The starting design is a 77-residue minibinder against a DUF1904 domain-containing protein from Paenibacillus.

Target sequence: MPRITIRGLSVEQVCQISTRVVDQLAEICECERDYFTLECVQHAAIFDGQIVPAYPFIEVAWFERGEEVREQVAKALTNHVLGLGIPEVEVAFTTYAQDAYFNNGISFK

Starting binder sequence: GSIEIIEVEDLKEFIEVLQEFKEEQGNPITAYPEDDEDENVLLAFALYDNETDEEIATITYYEDEDGKLYARIEDYN

Modelled complex:
């Protein structure tokens, strides 16, 4: 179920790292690879009326798996982005309650 | 093969060294993070040639005993 939203990278960059990222995250989370959704979002960063460069930003939306798993996932995502030649990336986590998440109208509770 | 060691000031400079190495190759290169057992290693990348799918180098970001930072390039060619 983890949904990984990536801003500040091109589709080509995300495609380049996606297989190994998902492999590593599946190992860290001890689940199947098809639990992970990677989304590449095109956007414009705005500051003070101007379009500006933005640091890559990755949001992981999931059910909580504990602090150790969260830190390992953040490190894995960060290191793959650094490997693209990008020297700074932010990773943040959003946790859903299982009873607030629905698939085809059925709660994950 | 060869080993080159370059002193760097910070992570940004290390990433610049990594990117320069990738750009010097004849084919597109992908760098994948890998684990290193050495406690002085902060980051390590295995570099693969995208056309041959062969590992061509390892590039490592590490700190010495004096707190100085380095890029170590182990080129397998």
């Amino acid at each position: 179920m983890p949904r990984i939203t990536i801003r500040g990278l091109s589709v080509e960059q995300v495609c380049q790292i996606s297989t190994r990222v998902v492999d590593q995250l599946a190992e860290i989370c001890e689940c199947e690879r098809d639990y992970f959704t990677l989304e590449c979002v095109q956007h414009a960063a705005i500051f003070d009326g101007q379009i500006v460069p933005a640091y890559p930003f990755i949001e992981v939306a999931w059910f909580e798996r504990g602090e150790e798993v969260r830190e390992q996932v953040a490190k894995a995502l960060t290191n793959h982005v650094l490997g693209l030649g990008i020297p700074e990336v932010e990773v943040a986590f959003t946790t859903y309650a299982q009873d607030a998440y629905f698939n085809n109208g059925i709660s994950f509770k | 093969g060869s080993i080159e060691i370059i002193e760097v000031e910070d992570l940004k400079e290390f990433i610049e060294v990594l990117q320069e190495f990738k750009e010097e190759q004849g084919n597109p290169i992908t760098a994948y993070p890998e684990d290193d057992e050495d406690e002085n290693v902060l980051l390590a990348f295995a570099l693969y040639d995208n056309e041959t799918d062969e590992e061509i180098a390892t590039i490592t970001y590490y700190e010495d005993e004096d707190g100085k930072l380095y890029a170590r390039i182990e080129d397998y060619n």

The binder's first helix sits against target L82, G83 and the loop residues G85 and P87. Its second strand reaches target Q16, R20, N79, H80 and G83, while its third covers N79, L82 and G83. All structures and binding effects here are calculated, and would need experiments to confirm them. Substitutions always refer to the binder, and each variant is built on and compared with the running best.

Problem: How does K12L/P33Q/F45N, spanning the first helix and the second and third strands, fare?

Solution: It comes out far behind in the prediction. Binder K12 lay against target P87, P33 against N79 and H80, and F45 against L82 and G83. The variant has no reliable bound position, so its contacts are unknown. Replacing two nonpolar rings with polar amides may remove important packing.

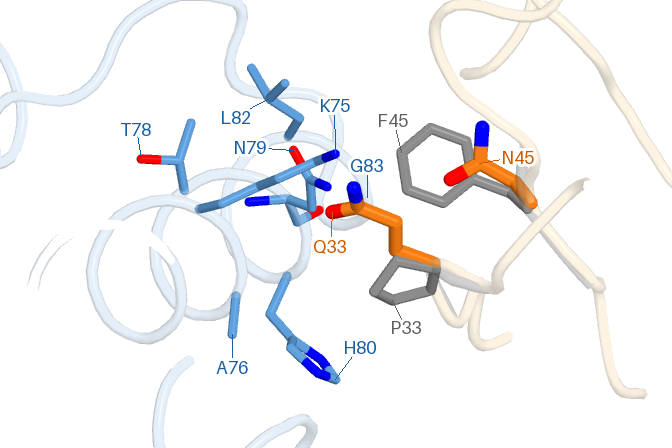
P33Q and F45N overlaid on the earlier pose near target N79, H80, L82 and G83, with old side chains gray, new ones orange and target residues blue. Here and below, any dashes link polar atoms that lie close in one sampled model; the text goes by what most predictions agree on, which may be fewer bonds.

Problem: What happens with I29F/F45N, in the second and third strands?

Solution: The calculation strongly disfavors it and cannot place it confidently. Binder I29 only grazed target Q16, so the likelier cause is F45N: a small polar side chain is poorly suited to covering target L82 and G83.

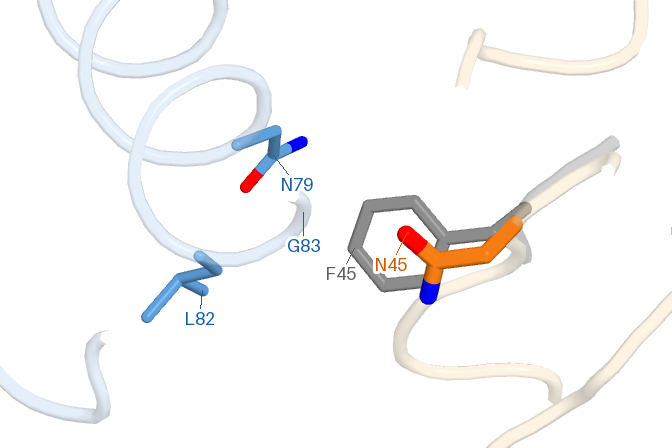
F45N overlaid on the earlier pose beside target N79, L82 and G83.

Problem: L11K/L18I/I29V alters the first helix and second strand. What follows?

Solution: The modelled interaction gets stronger, and this becomes the running best. Binder K11 rests on target L82 as leucine did, I18 gives up its predecessor's contact with G83, and position 29 still just brushes Q16. Binder Y48 gains packing on target R20, while I15 loses P87 and L43 loosens from N79. The Y48 contact may help, but no single substitution can take the credit.

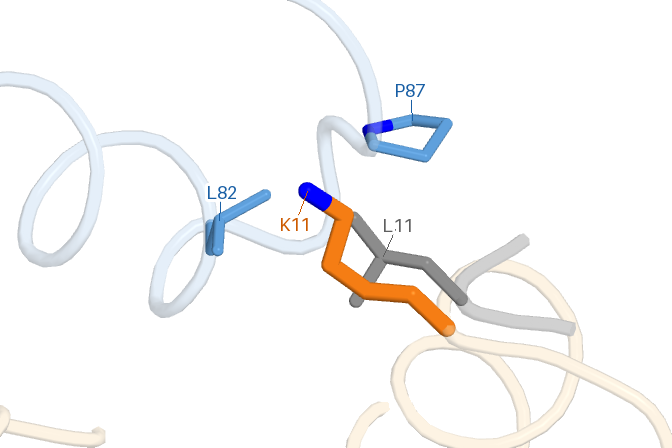
L11K with target L82 and P87.

Problem: What is the effect of A31L/P33A, both in the second strand?

Solution: It is predicted to weaken binding greatly, leaving no dependable pose. Binder A31 sat against target G83, where leucine may be too bulky. Alanine at 33 also offers target N79 and H80 less surface than proline.

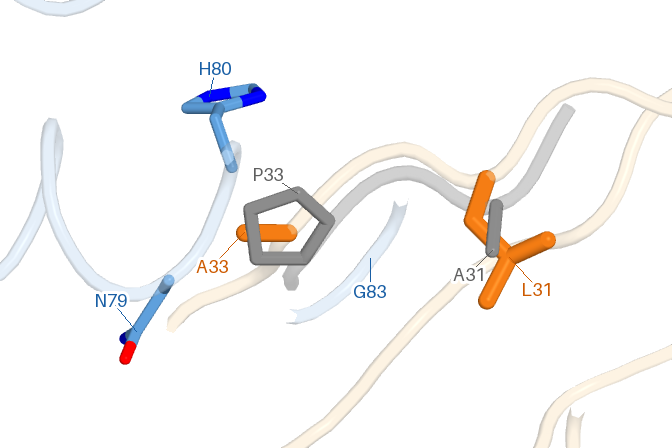
A31L and P33A with target N79, H80 and G83.

Problem: How does A31G/Y76L, in the second strand and a terminal loop, compare?

Solution: It comes out ahead in the prediction and is carried forward. Where alanine packed on target G83, binder G31 forms a backbone-to-backbone hydrogen bond with it. Removing the methyl group plausibly lets the chains approach more closely. Position 76 has no lasting target contact either way, though its contribution is untested alone.

Binder I15 gains target I86 and P87, and K22 trades its hydrogen bond to the G83 backbone for packing on L84. Binder K12 loosens from target P87, and T30 loses its hydrogen bond to Q16.

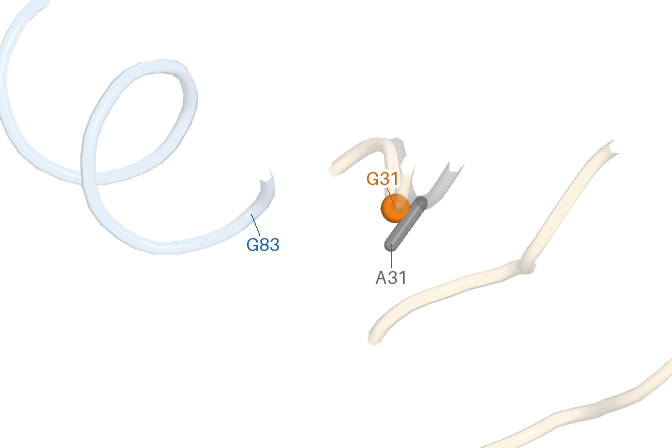
A31G beside target G83.

Problem: What does K12R/I15P do in the first helix?

Solution: The modelled interaction gets much weaker, with no trustworthy placement. Binder K12 hardly reached target P87, but I15 nestled among L82, G85, I86 and P87. Proline lacks a backbone NH and may distort the helix as well as spoil that packing.

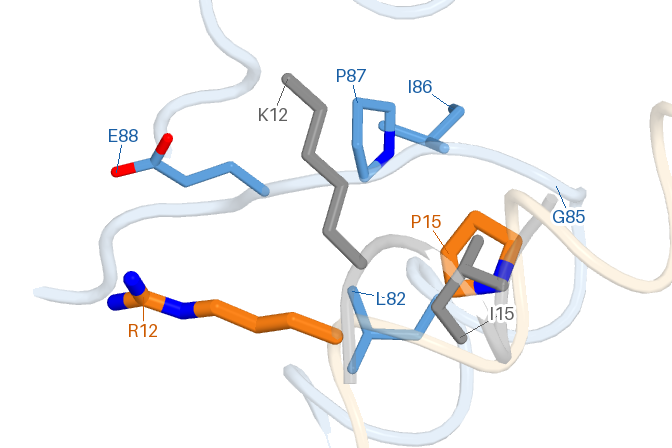
K12R and I15P with target L82, G85, I86 and P87.

Problem: Where does Y32F/P33N, in the second strand, stand?

Solution: The prediction puts it far behind, its pose unresolved. In the running best, binder Y32 packs on target I17 and R20 and hydrogen-bonds to Q16, including its backbone. Phenylalanine lacks the hydroxyl that probably serves this bonding, while asparagine removes the proline ring from target N79 and H80. Either loss could matter.

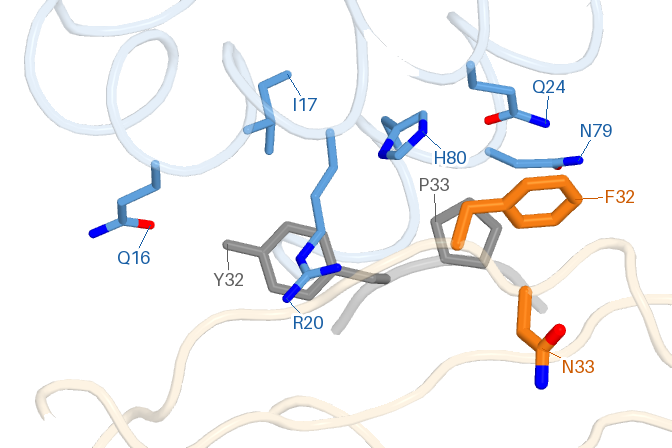
Y32F and P33N with target Q16, I17, R20, N79 and H80.

Problem: K22M/Y48F changes the first helix and third strand. What is the result?

Solution: The calculation favors it, making it the running best. Binder M22 keeps the contact with target L84, and F48 the one with R20. Uncharged methionine plausibly suits a leucine neighbor better than lysine does, and packing on the arginine apparently needs no hydroxyl. Binder Q19 gains packing on target G85 and a hydrogen bond to its backbone, while I15 loses I86 and N50 loses a hydrogen bond to Q16. The two substitutions' shares cannot be separated.

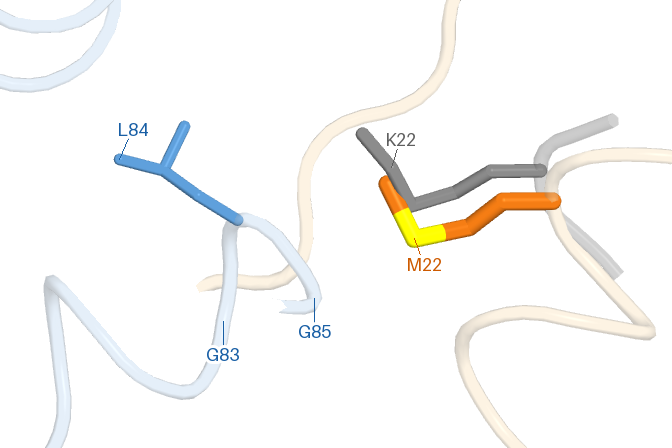
K22M with target G83, L84 and G85.

Problem: How does D10N/P33A, in a loop and the second strand, perform?

Solution: It is predicted to weaken binding sharply. Position 10 stays off the target, while binder A33 keeps target N79 but loses H80. Binder Q19 loses its hydrogen bond to target G85, Y32 loses I17, and F48 loses R20, although N50 regains its bond to Q16. These scattered losses suggest that proline helps set the strand's position.

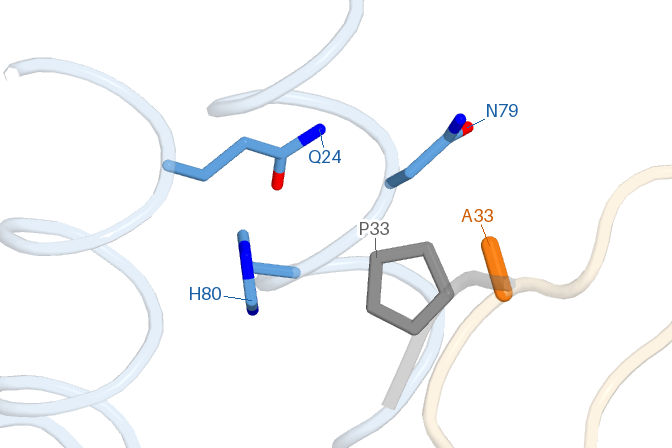
P33A with target Q24, N79 and H80.

Problem: What comes of T30D/Y32W in the second strand?

Solution: It is heavily disfavored by the calculation, and no convincing complex emerges. Binder T30 lay against target Q16, and aspartate brings a charge there. Tryptophan is larger than Y32 and probably cannot reproduce its fit among target Q16, I17 and R20.

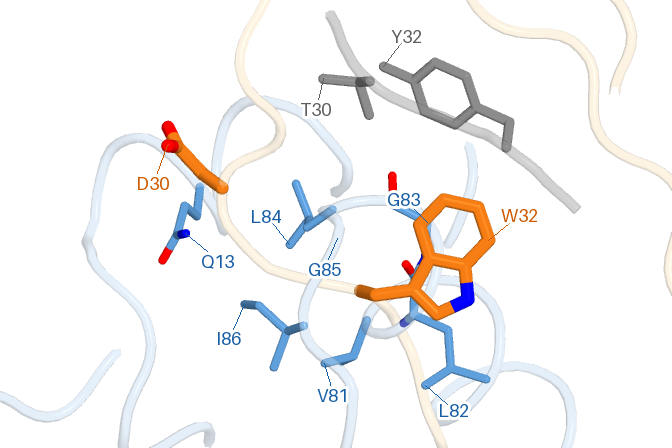
T30D and Y32W overlaid on the earlier pose, with target Q13 and V81 through I86.

Problem: What about K11D/F45K, in the first helix and third strand?

Solution: The modelled interaction weakens greatly, and the placement is uncertain. Binder K11 by now only skims target L82, whereas F45 covers L82 and G83. A charged lysine is likely a poor replacement on that nonpolar patch.

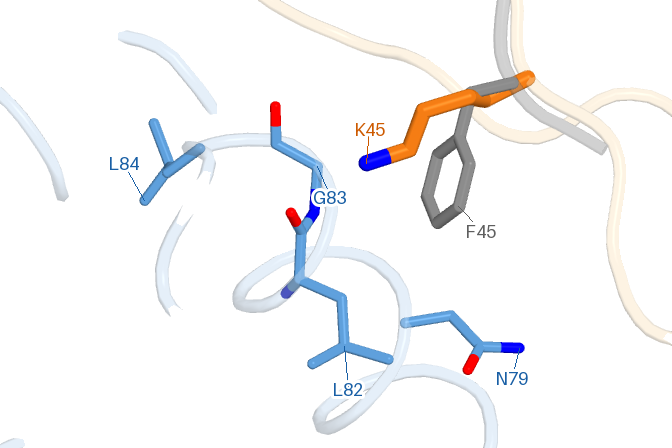
F45K overlaid on the earlier pose near target N79, L82, G83 and L84.

Problem: How does I15A/G31M/F48Y, spread over the first helix and two strands, compare?

Solution: It falls far behind in the prediction, without a credible pose. Alanine shrinks the side chain that met target L82, G85 and P87. Methionine may obstruct binder G31's backbone bond to target G83. Tyrosine at 48 packed on target R20 in earlier designs, making it the least likely cause of so large a drop.

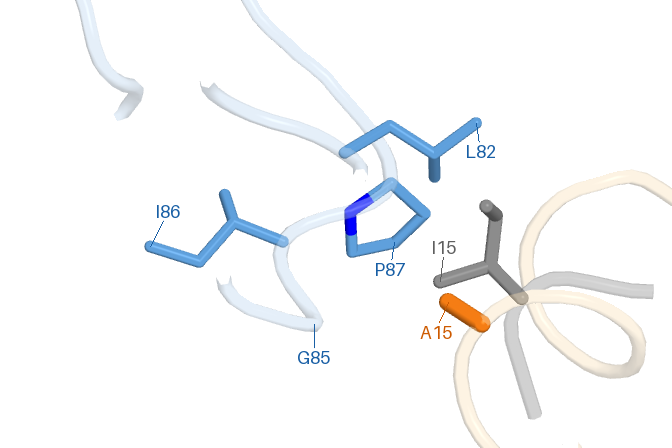
I15A with target L82, G85, I86 and P87.

Problem: What does M22L/F48Y, in the first helix and third strand, yield?

Solution: The modelled interaction gets weaker. Binder L22 still meets target L84, Y48 still meets R20, and N50 gains a hydrogen bond to Q16. The contacts do not explain the decline.

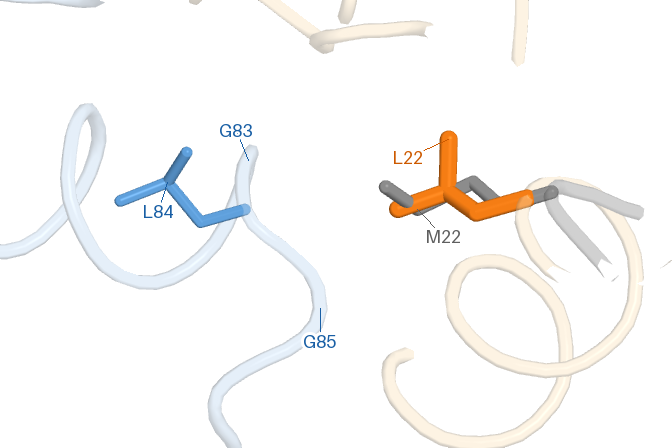
M22L with target G83, L84 and G85.

Problem: How does Y32W/F45I/F48L, in the second and third strands, fare?

Solution: Predicted binding drops steeply, and the binder cannot be located with confidence. Binder Y32 engaged target Q16, I17 and R20, F45 covered L82 and G83, and F48 lay on R20. Tryptophan may crowd its site, while the branched replacements lack phenylalanine's flat face.

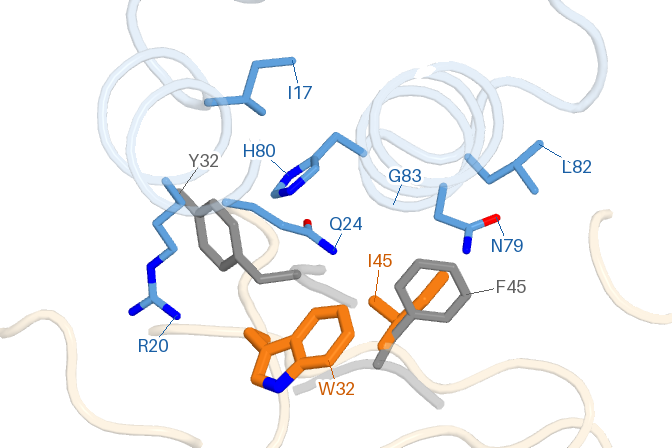
Y32W and F45I overlaid on the earlier pose near target I17, R20, L82 and G83.

Problem: What follows from I15M/T30S/L43D, in the first helix and two strands?

Solution: The calculation strongly disfavors it and finds no secure pose. Methionine reshapes the side chain facing target L82, G85 and P87, and serine removes a methyl group near Q16. Binder L43 had little contact with target N79 and L82, but aspartate there could put a charge in nonpolar surroundings.

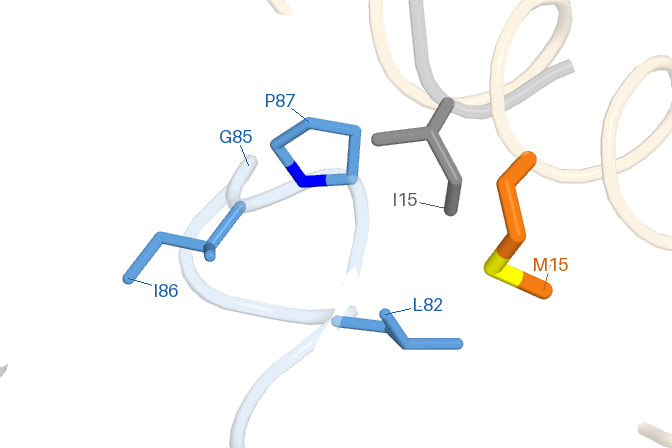
I15M with target L82, G85, I86 and P87.

Problem: What is the effect of F45N/F48L in the third strand?

Solution: It comes out far behind in the prediction, with its binding position in doubt. The binder loses the rings that rested on target L82 and G83 and on R20. Every variant with F45N fares this poorly, which implicates it without isolating it.

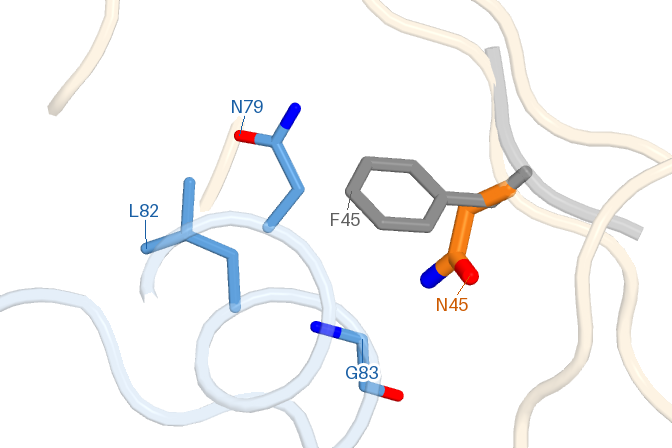
F45N overlaid on the earlier pose with target N79, L82 and G83.

Problem: Where does I15M/L43F, in the first helix and third strand, land?

Solution: It is predicted to weaken binding substantially. Yet binder M15 retains target L82, G85 and P87, F43 packs on N79 and L82 where leucine only grazed them, and M22 gains G85. The contacts offer no explanation, and show that more packing need not improve the prediction.

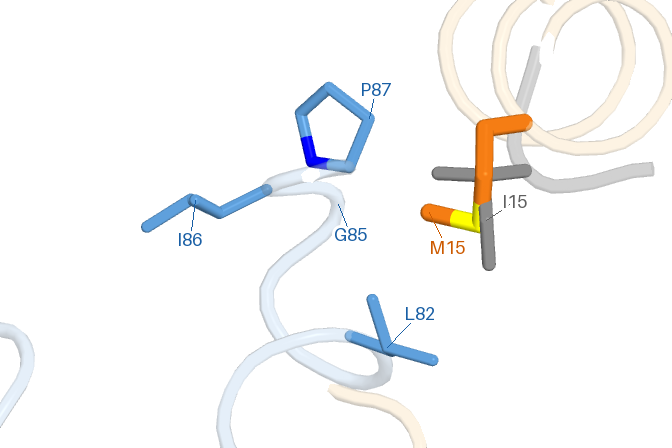
I15M beside target L82, G85, I86 and P87.

Problem: What does Q19R/M22F do in the first helix?

Solution: The modelled interaction is about unchanged, so the running best stays. Binder R19 still rests on target G85 but lacks glutamine's hydrogen bond to its backbone. Binder F22 keeps target L84, and N50 gains a hydrogen bond to Q16. These positions may be tolerant, or the effects may offset each other.

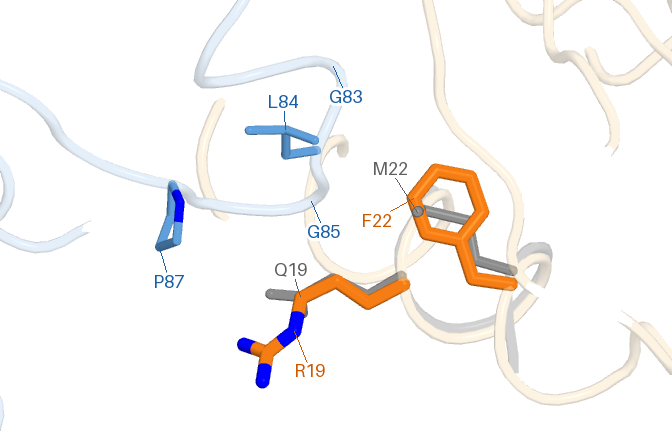
Q19R and M22F with target G83, L84, G85 and P87.

The best design overall carries L11K/L18I/K22M/I29V/A31G/Y48F/Y76L. It comes out far ahead of the start in the prediction, with a confidently modelled interface.

Final binder sequence: GSIEIIEVEDKKEFIEVIQEFMEEQGNPVTGYPEDDEDENVLLAFALFDNETDEEIATITYYEDEDGKLYARIEDLN

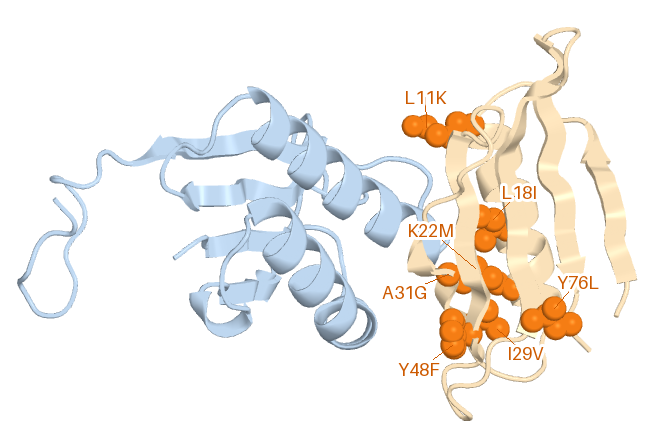
The whole final complex, with the target pale blue, the binder pale orange and side chains that differ from the start as orange spheres.

The predictions favor a binder that fits closely around target L82 through P87: isoleucine at binder 15 against L82, G85 and P87, phenylalanine at 45 over L82 and G83, and glycine at 31 for the backbone bond to G83. Methionine at binder 22 suits target L84, and glutamine at 19 bonds to G85, though the R19/F22 pair does about as well. Across the rest of the site, they favor proline at binder 33 against target N79 and H80, tyrosine at 32 for Q16, I17 and R20, and an aromatic ring at 48 on R20, with T30 and N50 resting on Q16.

They argue against bulk at binder 31, polar or charged groups at 45, and replacing I15, Y32 or P33. Because every variant combines substitutions, these preferences for individual positions remain inferences.